# A helical minibinder at the phosphate-binding loop of shikimate kinase

A methionine in the phosphate-binding loop marked the binding site on shikimate kinase from Verrucomicrobiota, offering a nonpolar surface in a site rich in basic residues. A 74-residue minibinder met this site with two helices. All structures were predicted, and every binding outcome was computed from them rather than measured.

Target sequence: MTAADVNLYLVGFMGTGKTTIGRAVAQRIGFTLIDSDQEIERQQGRPITEIFTQDGEPAFRALERAFIENGHPAERAVVSCGGGLIVPAGMLELLQSRGVVICLHASIETILARTARHRHRPLLNVEDPDARVRALYAQREPIYRRAGTMLLTDSRSLSEITGHVIRTWRREAAEFVRRHS

Starting binder sequence: MKPLWEIPPDTPEYERNKKHYEKEIKSVKKQIEEVKEEMKNLDENDPEYIEKLDELKEDLDFLFSLYMLGFYER

Predicted starting complex, target first:
């Protein structure tokens, strides 16, 4: 495997633009974009909501681990990782053994602004959605701070972030090949 | 409102908060289904197709996060 083929794993909290940025990167470097949540649903033939209801959260986390181990191409993929994928112990290390991990980061204020439209949808029956997002962010943010190279997305254009991701990926992919050669 | 794991089980507060979380989970699940339906109905020939698709995928990321993390009965 050459550095030009090393997988890229995008991690980060909701509202950081993982899918949008991942698509732009995948197009620029000629990789396949894969969304882990959607691909797990496809592979299981069930929505994640049914997996949780029928089998529980530990079963879903096991499917996420299996997906990273053997459920996607070994090279030339940009994987947009579900928001909780790196939370269980050992998952970040597993990703780092498979390729380059880049964490997309945004301040809580930016995330609230970017997600405002669906937090206030008329049919959503969630008491105080801003507080729910803040609580989840506080719980998850320390994990994301340790998740590989962090790229700030606040007040930056898609083009600027995409370019930064690609430059970081190229540098770290070369390091990855040296460590695994 | 306190998450369920901070409240002693079999108390009135626990039961009230559990009912609120169950209603929220059902609402979020409904929103997930609606966003998935919106994605299926996008016009692939629309010049804005990719932008709209990516926005809906970001909406799914938000809704899955609410469904799976911290806001559901645990």
């Amino acid at each position: 495997m050459t550095a030009a083929d090393v997988n890229l794993y995008l991690v980060g909290f909701m509202g950081t633009g993982k899918t949008t940025i991942g698509r732009a990167v995948a197009q620029r470097i000629g990789f396949t974009l894969i969304d882990s949540d959607q691909e797990i649903e496809r592979q299981q033939g069930r929505p994640i909501t049914e997996i949780f209801t029928q089998d529980g959260e530990p079963a879903f986390r096991a499917l996420e681990r299996a997906f990273i181990e053997n459920g996607h191409p070994a090279e030339r993929a940009v994987v947009s990782c579900g928001g909780g994928l790196i939370v269980p112990a050992g998952m970040l290390e597993l990703l780092q053994s498979r390729g380059v991990v880049i964490c997309l980061h945004a301040s809580i204020e930016t995330i609230l602004a970017r997600t405002a439209r669906h937090r206030h949808r008329p049919l959503l029956n969630v008491e105080d959605p801003d507080a729910r997002v803040r609580a989840l962010y506080a719980q998850r943010e320390p994990i994301y701070r340790r998740a590989g190279t962090m790229l700030l997305t606040d007040s930056r254009s898609l083009s600027e972030i995409t370019g930064h991701v690609i430059r970081t990926w190229r540098r770290e992919a070369a390091e990855f090949v040296r460590r695994h050669s | 409102m306190k998450p369920l794991w901070e409240i002693p089980p079999d108390t009135p507060e626990y039961e009230r908060n559990k009912k609120h979380y169950e209603k929220e989970i059902k609402s979020v699940k409904k929103q997930i289904e609606e966003v998935k339906e919106e994605m299926k109905n996008l016009d692939e020939n629309d010049p804005e197709y990719i932008e709209k698709l990516d926005e809906l995928k970001e909406d799914l990321d938000f809704l899955f996060s609410l469904y799976m993390l911290g806001f559901y009965e645990r």

Each variant was made from, and compared with, the template, meaning the best design up to that point. Target residues are identified as such, and all others belong to the binder.

## The phosphate-binding loop and its surroundings

The first variant, D61->M/F64->Y, altered helix 2. D61 had formed a salt bridge with target K18 and lain against target M14, near the like-charged target D37, while F64 had contacted target D37 and I48. Compared with the template, the pair produced looser predicted binding. M61 still touched target M14 and K18, and Y64 hydrogen-bonded to target E41. Losing the charge partner for the lysine may have outweighed the new bond.

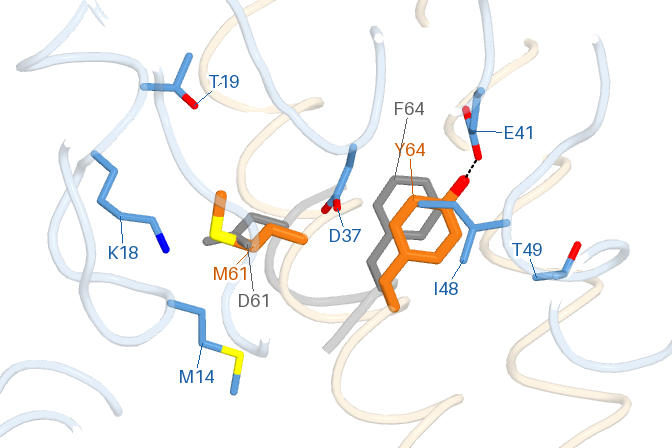
D61->M/F64->Y near target M14, K18, E41 and I48, with old side chains gray, new ones orange and target residues blue. Each close-up shows one of several predicted models, with close polar atoms joined by dashes; some don't hold up in repeat predictions, and the text doesn't count them.

In D54->S/D61->E, the acid facing target K18 was lengthened, and serine replaced an aspartate that had touched target T20 and paired with target R23. This was a predicted loss for binding. The complex could not be modelled reliably, so neither the missing charge nor the longer side chain could be singled out.

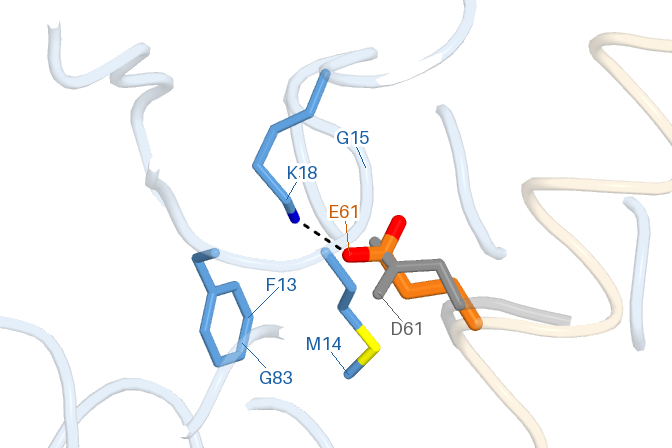
D61->E beside target M14, G15 and K18.

On helix 1, E34->G/K36->I replaced a glutamate without a consistent target contact and a lysine paired with target E41. For this variant, predicted binding deteriorated sharply. No dependable placement emerged, although a lost salt bridge and glycine's tendency to destabilize helices were both plausible causes.

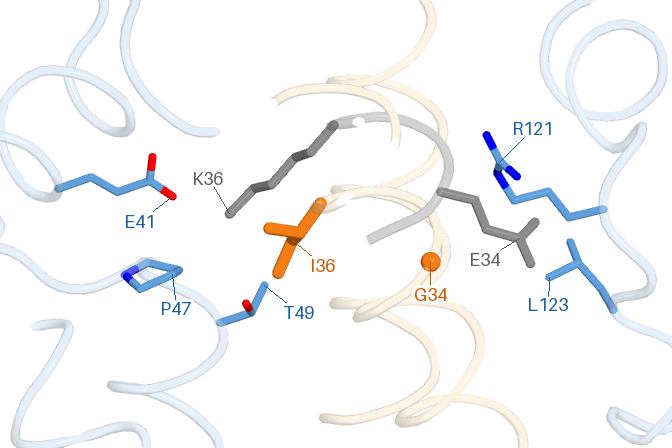
E34->G/K36->I with target E41, T49, R121 and L123.

M1->Y/D61->V changed the N-terminal residue, which had grazed target E127, and the aspartate paired with target K18. It produced much looser predicted binding than the template. The binder's position was uncertain, but valine cannot pair with lysine and is poorly suited to helices, either of which may have mattered.

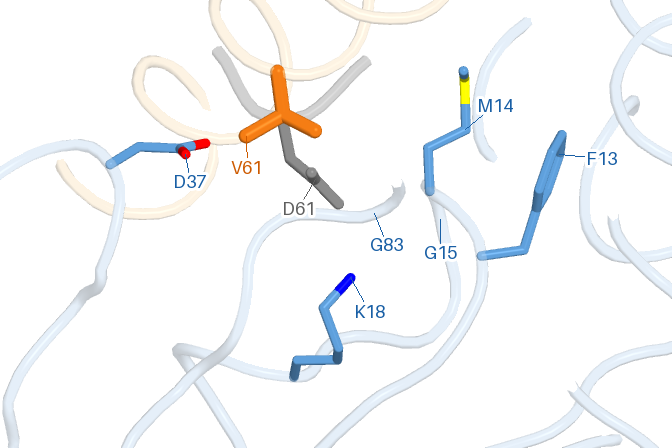
D61->V among target M14, K18 and D37.

S27->I/E58->D replaced a serine that had brushed target L124 and N125, and shortened a glutamate that had lain against target G17 and hydrogen-bonded to the backbone of target T19. The combination was a computed loss for binding, with no trustworthy geometry. Backbone amides in such loops attract anions, and aspartate may have been too short to reach them.

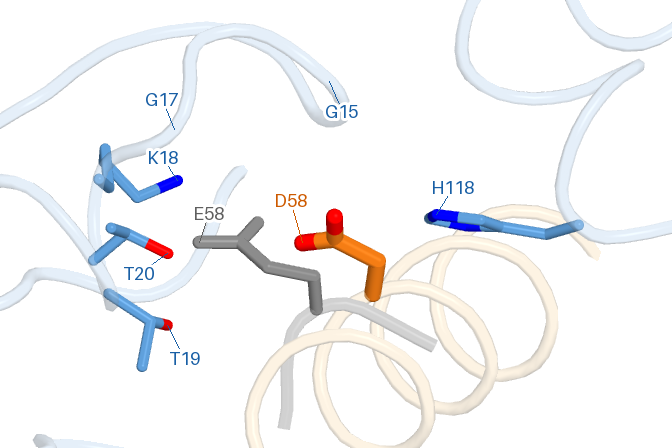
E58->D next to target G17, K18, T19 and T20.

## The region of target H118 and the flanking binder helix

K29->S/F62->H exchanged a lysine resting on target T49 and a phenylalanine lodged among target M14, T115 and V133. Predicted binding persisted essentially unchanged, and the template was kept. S29 only skimmed target T49. H62 lost target V133 but hydrogen-bonded to target H118 and the backbone of target G15, suggesting that this pocket could accept a polar ring.

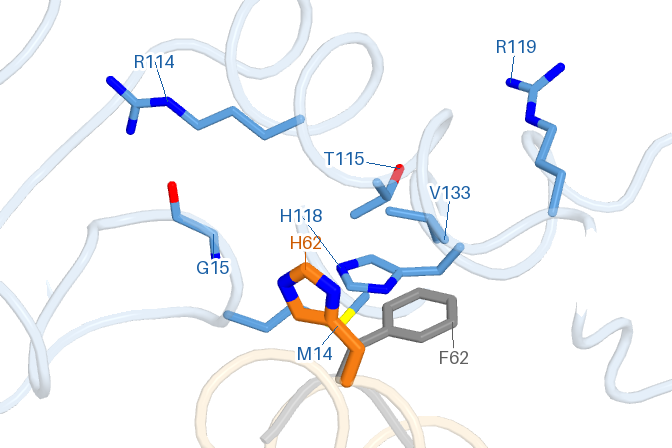
F62->H among target M14, G15, T115 and H118.

E34->V/K36->V put valines in place of the unengaged glutamate and the lysine paired with target E41. Relative to the template, it produced looser modelled binding. V34 made only faint contact with target R121 and L123, while V36 settled against target T49. That packing apparently did not compensate for the salt bridge, and the β-branched side chains may also have strained the helix.

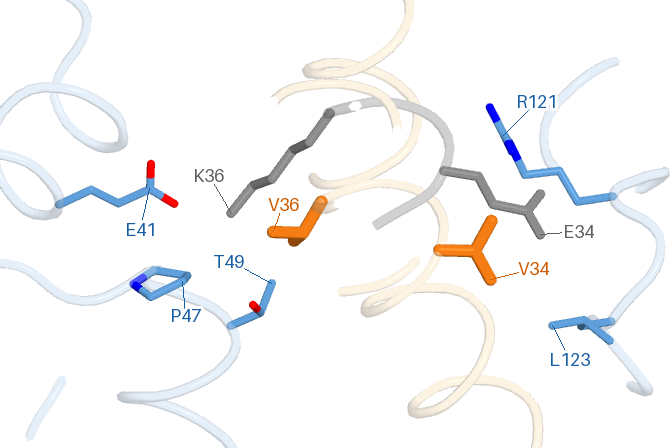
E34->V/K36->V near target E41, T49, R121 and L123.

E58->L/D59->E altered adjacent acids. E58 had engaged the backbone of target T19, and D59 had hydrogen-bonded to target H118 and paired with target R121. The change was a large predicted loss for binding. Without a reliable model of the complex, a need for precisely placed carboxylates here remained an inference.

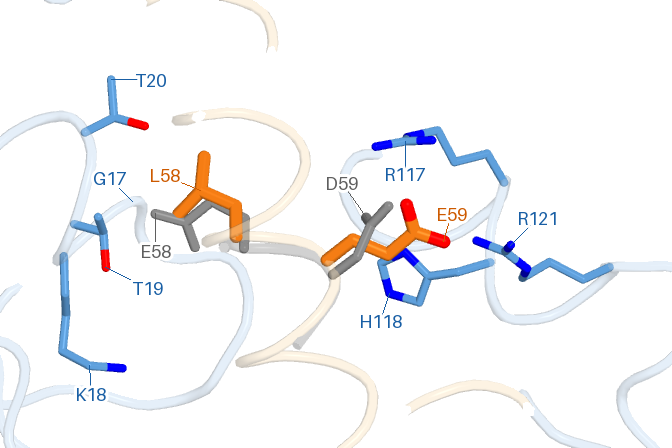
E58->L/D59->E, overlaid on the earlier design's pose, with target G17, T19, H118 and R121.

S27->F/K36->R enlarged the serine near target L124 and N125 and swapped the base facing target E41. For this variant, computed binding stayed about the same, so neither mutation was carried forward. F27 lay against target P122, L124 and N125, and R36 preserved the salt bridge. Losses elsewhere, including the hydrogen bond from E24 to the backbone of target E127, may have offset the added packing.

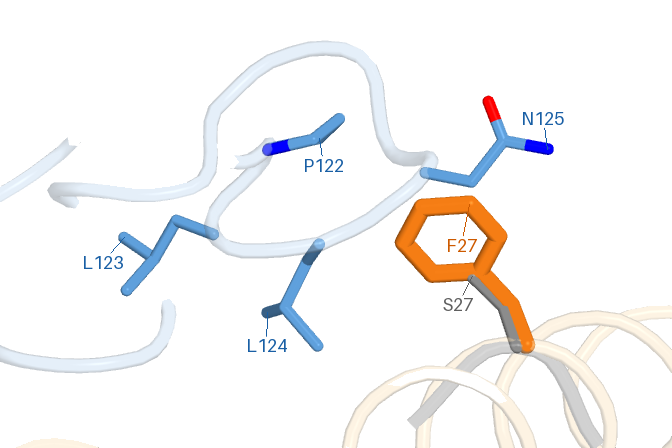
S27->F alongside target P122, L123, L124 and N125.

## The surfaces lining the binder's second helix

F62->Y/Y67->F added a hydroxyl to the ring among target M14, T115 and V133, and removed one that had hydrogen-bonded to target T53 and the backbone of target T49. The pair produced tighter predicted binding and became the template. Y62 kept the old contacts and reached target H118, while F67 remained against target T49 and F52. Y72 also met target F52. Fuller aromatic packing probably helped, though the two mutations were not tested separately.

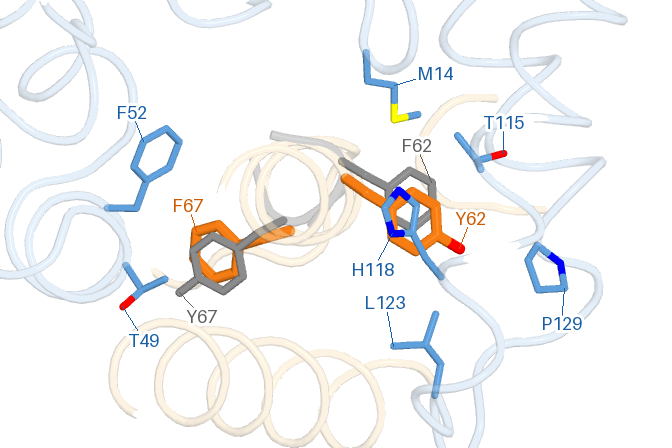
F62->Y/Y67->F with target M14, T49, F52, T115 and H118.

K57->M/L69->I replaced a lysine that had touched target T19 close to the positive target R23, and a leucine resting on target L136. This was a predicted gain for binding, and both mutations were retained. M57 contacted target T19 and D35, and I69 contacted target L136 and R140. Methionine plausibly preserved the lysine's aliphatic packing without its repulsion, although isoleucine may have contributed too.

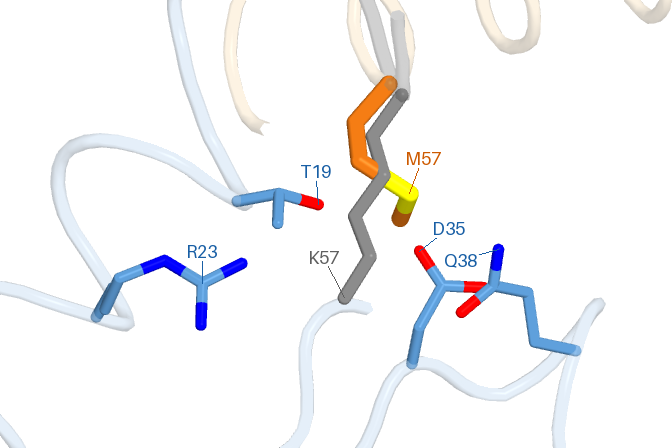
K57->M among target T19, R23, D35 and Q38.

I32->M/L53->F changed two peripheral residues that had lightly touched target T49 and R23, respectively. For this variant, modelled binding deteriorated. M32 pressed against target T49, but F67 lost that contact and F53 remained marginal. The methionine may simply have displaced a useful neighbor.

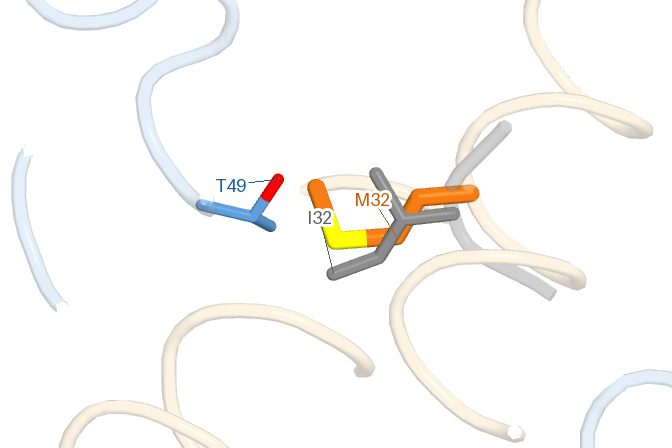
I32->M beside target T49.

Y62->N/M68->D removed the ring lying against target M14, T115 and H118, along with a methionine nestled among target I48, F52 and F60. Compared with the template, it produced far looser predicted binding. N62 hydrogen-bonded to the backbone of target G15 but lost target T115 and H118. D68 formed salt bridges with target R61 and R140, while approaching the acidic target E57 and E64. The new polar contacts seemed a poor exchange for nonpolar burial.

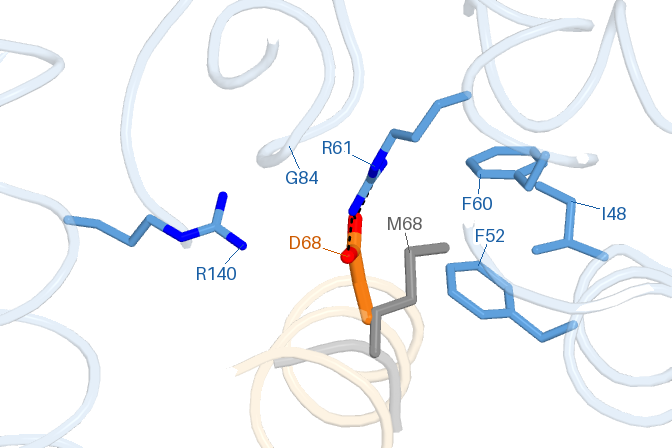
M68->D among target I48, F52, F60, R61 and R140.

S65->N/G70->L enlarged a serine touching target M14 and a glycine that had scarcely reached target L136. The pair was a computed gain for binding and entered the template. N65 kept target M14, added target L136 and hydrogen-bonded to target R140, while L70 covered target V126 and R132. Both probably filled unused space, and replacing glycine may also have steadied the helix.

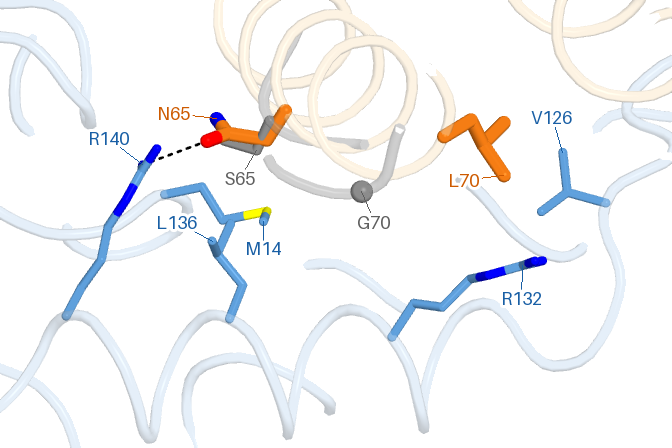
S65->N/G70->L with target M14, V126, R132, L136 and R140.

M1->K/Y62->G changed the terminal residue, loosely adjacent to target E127 and R132, and deleted the ring contacting target M14, T115 and H118. Predicted binding deteriorated for this variant. K1 only grazed target E127, and G62 kept just a trace of contact with target M14, making the vacated pocket the likelier cause.

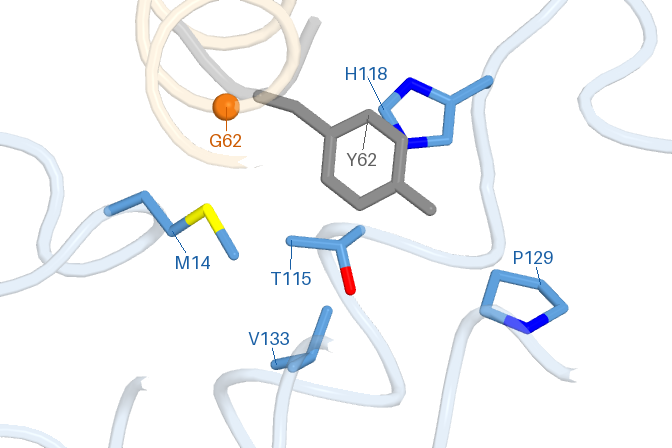
Y62->G among target M14, T115, H118 and V133.

## The whole interface

The best design carried K57->M/F62->Y/S65->N/Y67->F/L69->I/G70->L. Its interface was modelled with confidence, and its predicted binding was far better than that of the starting design.

Final binder sequence: MKPLWEIPPDTPEYERNKKHYEKEIKSVKKQIEEVKEEMKNLDENDPEYIEKLDELMEDLDYLFNLFMILFYER

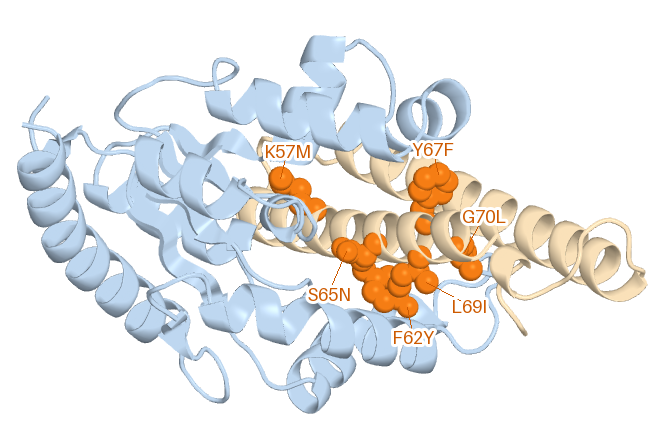
The final complex, with the target pale blue, the binder pale orange and side chains that differ from the start shown as orange spheres.

Because mutations came in pairs, preferences at single positions were inferred. The predictions favored a helix presenting acids to the target's basic residues: D54 to target R23, D59 to target R117, H118 and R121, and D61 to target K18. A neutral chain suited position 57, near target R23, and on helix 1 a lysine or arginine suited position 36, opposite target E41.

Farther along helix 2, the predictions favored an aromatic ring at 62 against target M14 and H118, nonpolar residues at 67 and 68 against target F52, an amide at 65 toward target R140, and aliphatic side chains at 69 and 70 over target V126, R132 and L136. They disfavored variants that removed or resized the acids at 54, 58, 59 and 61, put uncharged β-branched residues at 36, stripped the ring from 62, or brought a charge to the nonpolar patch at 68.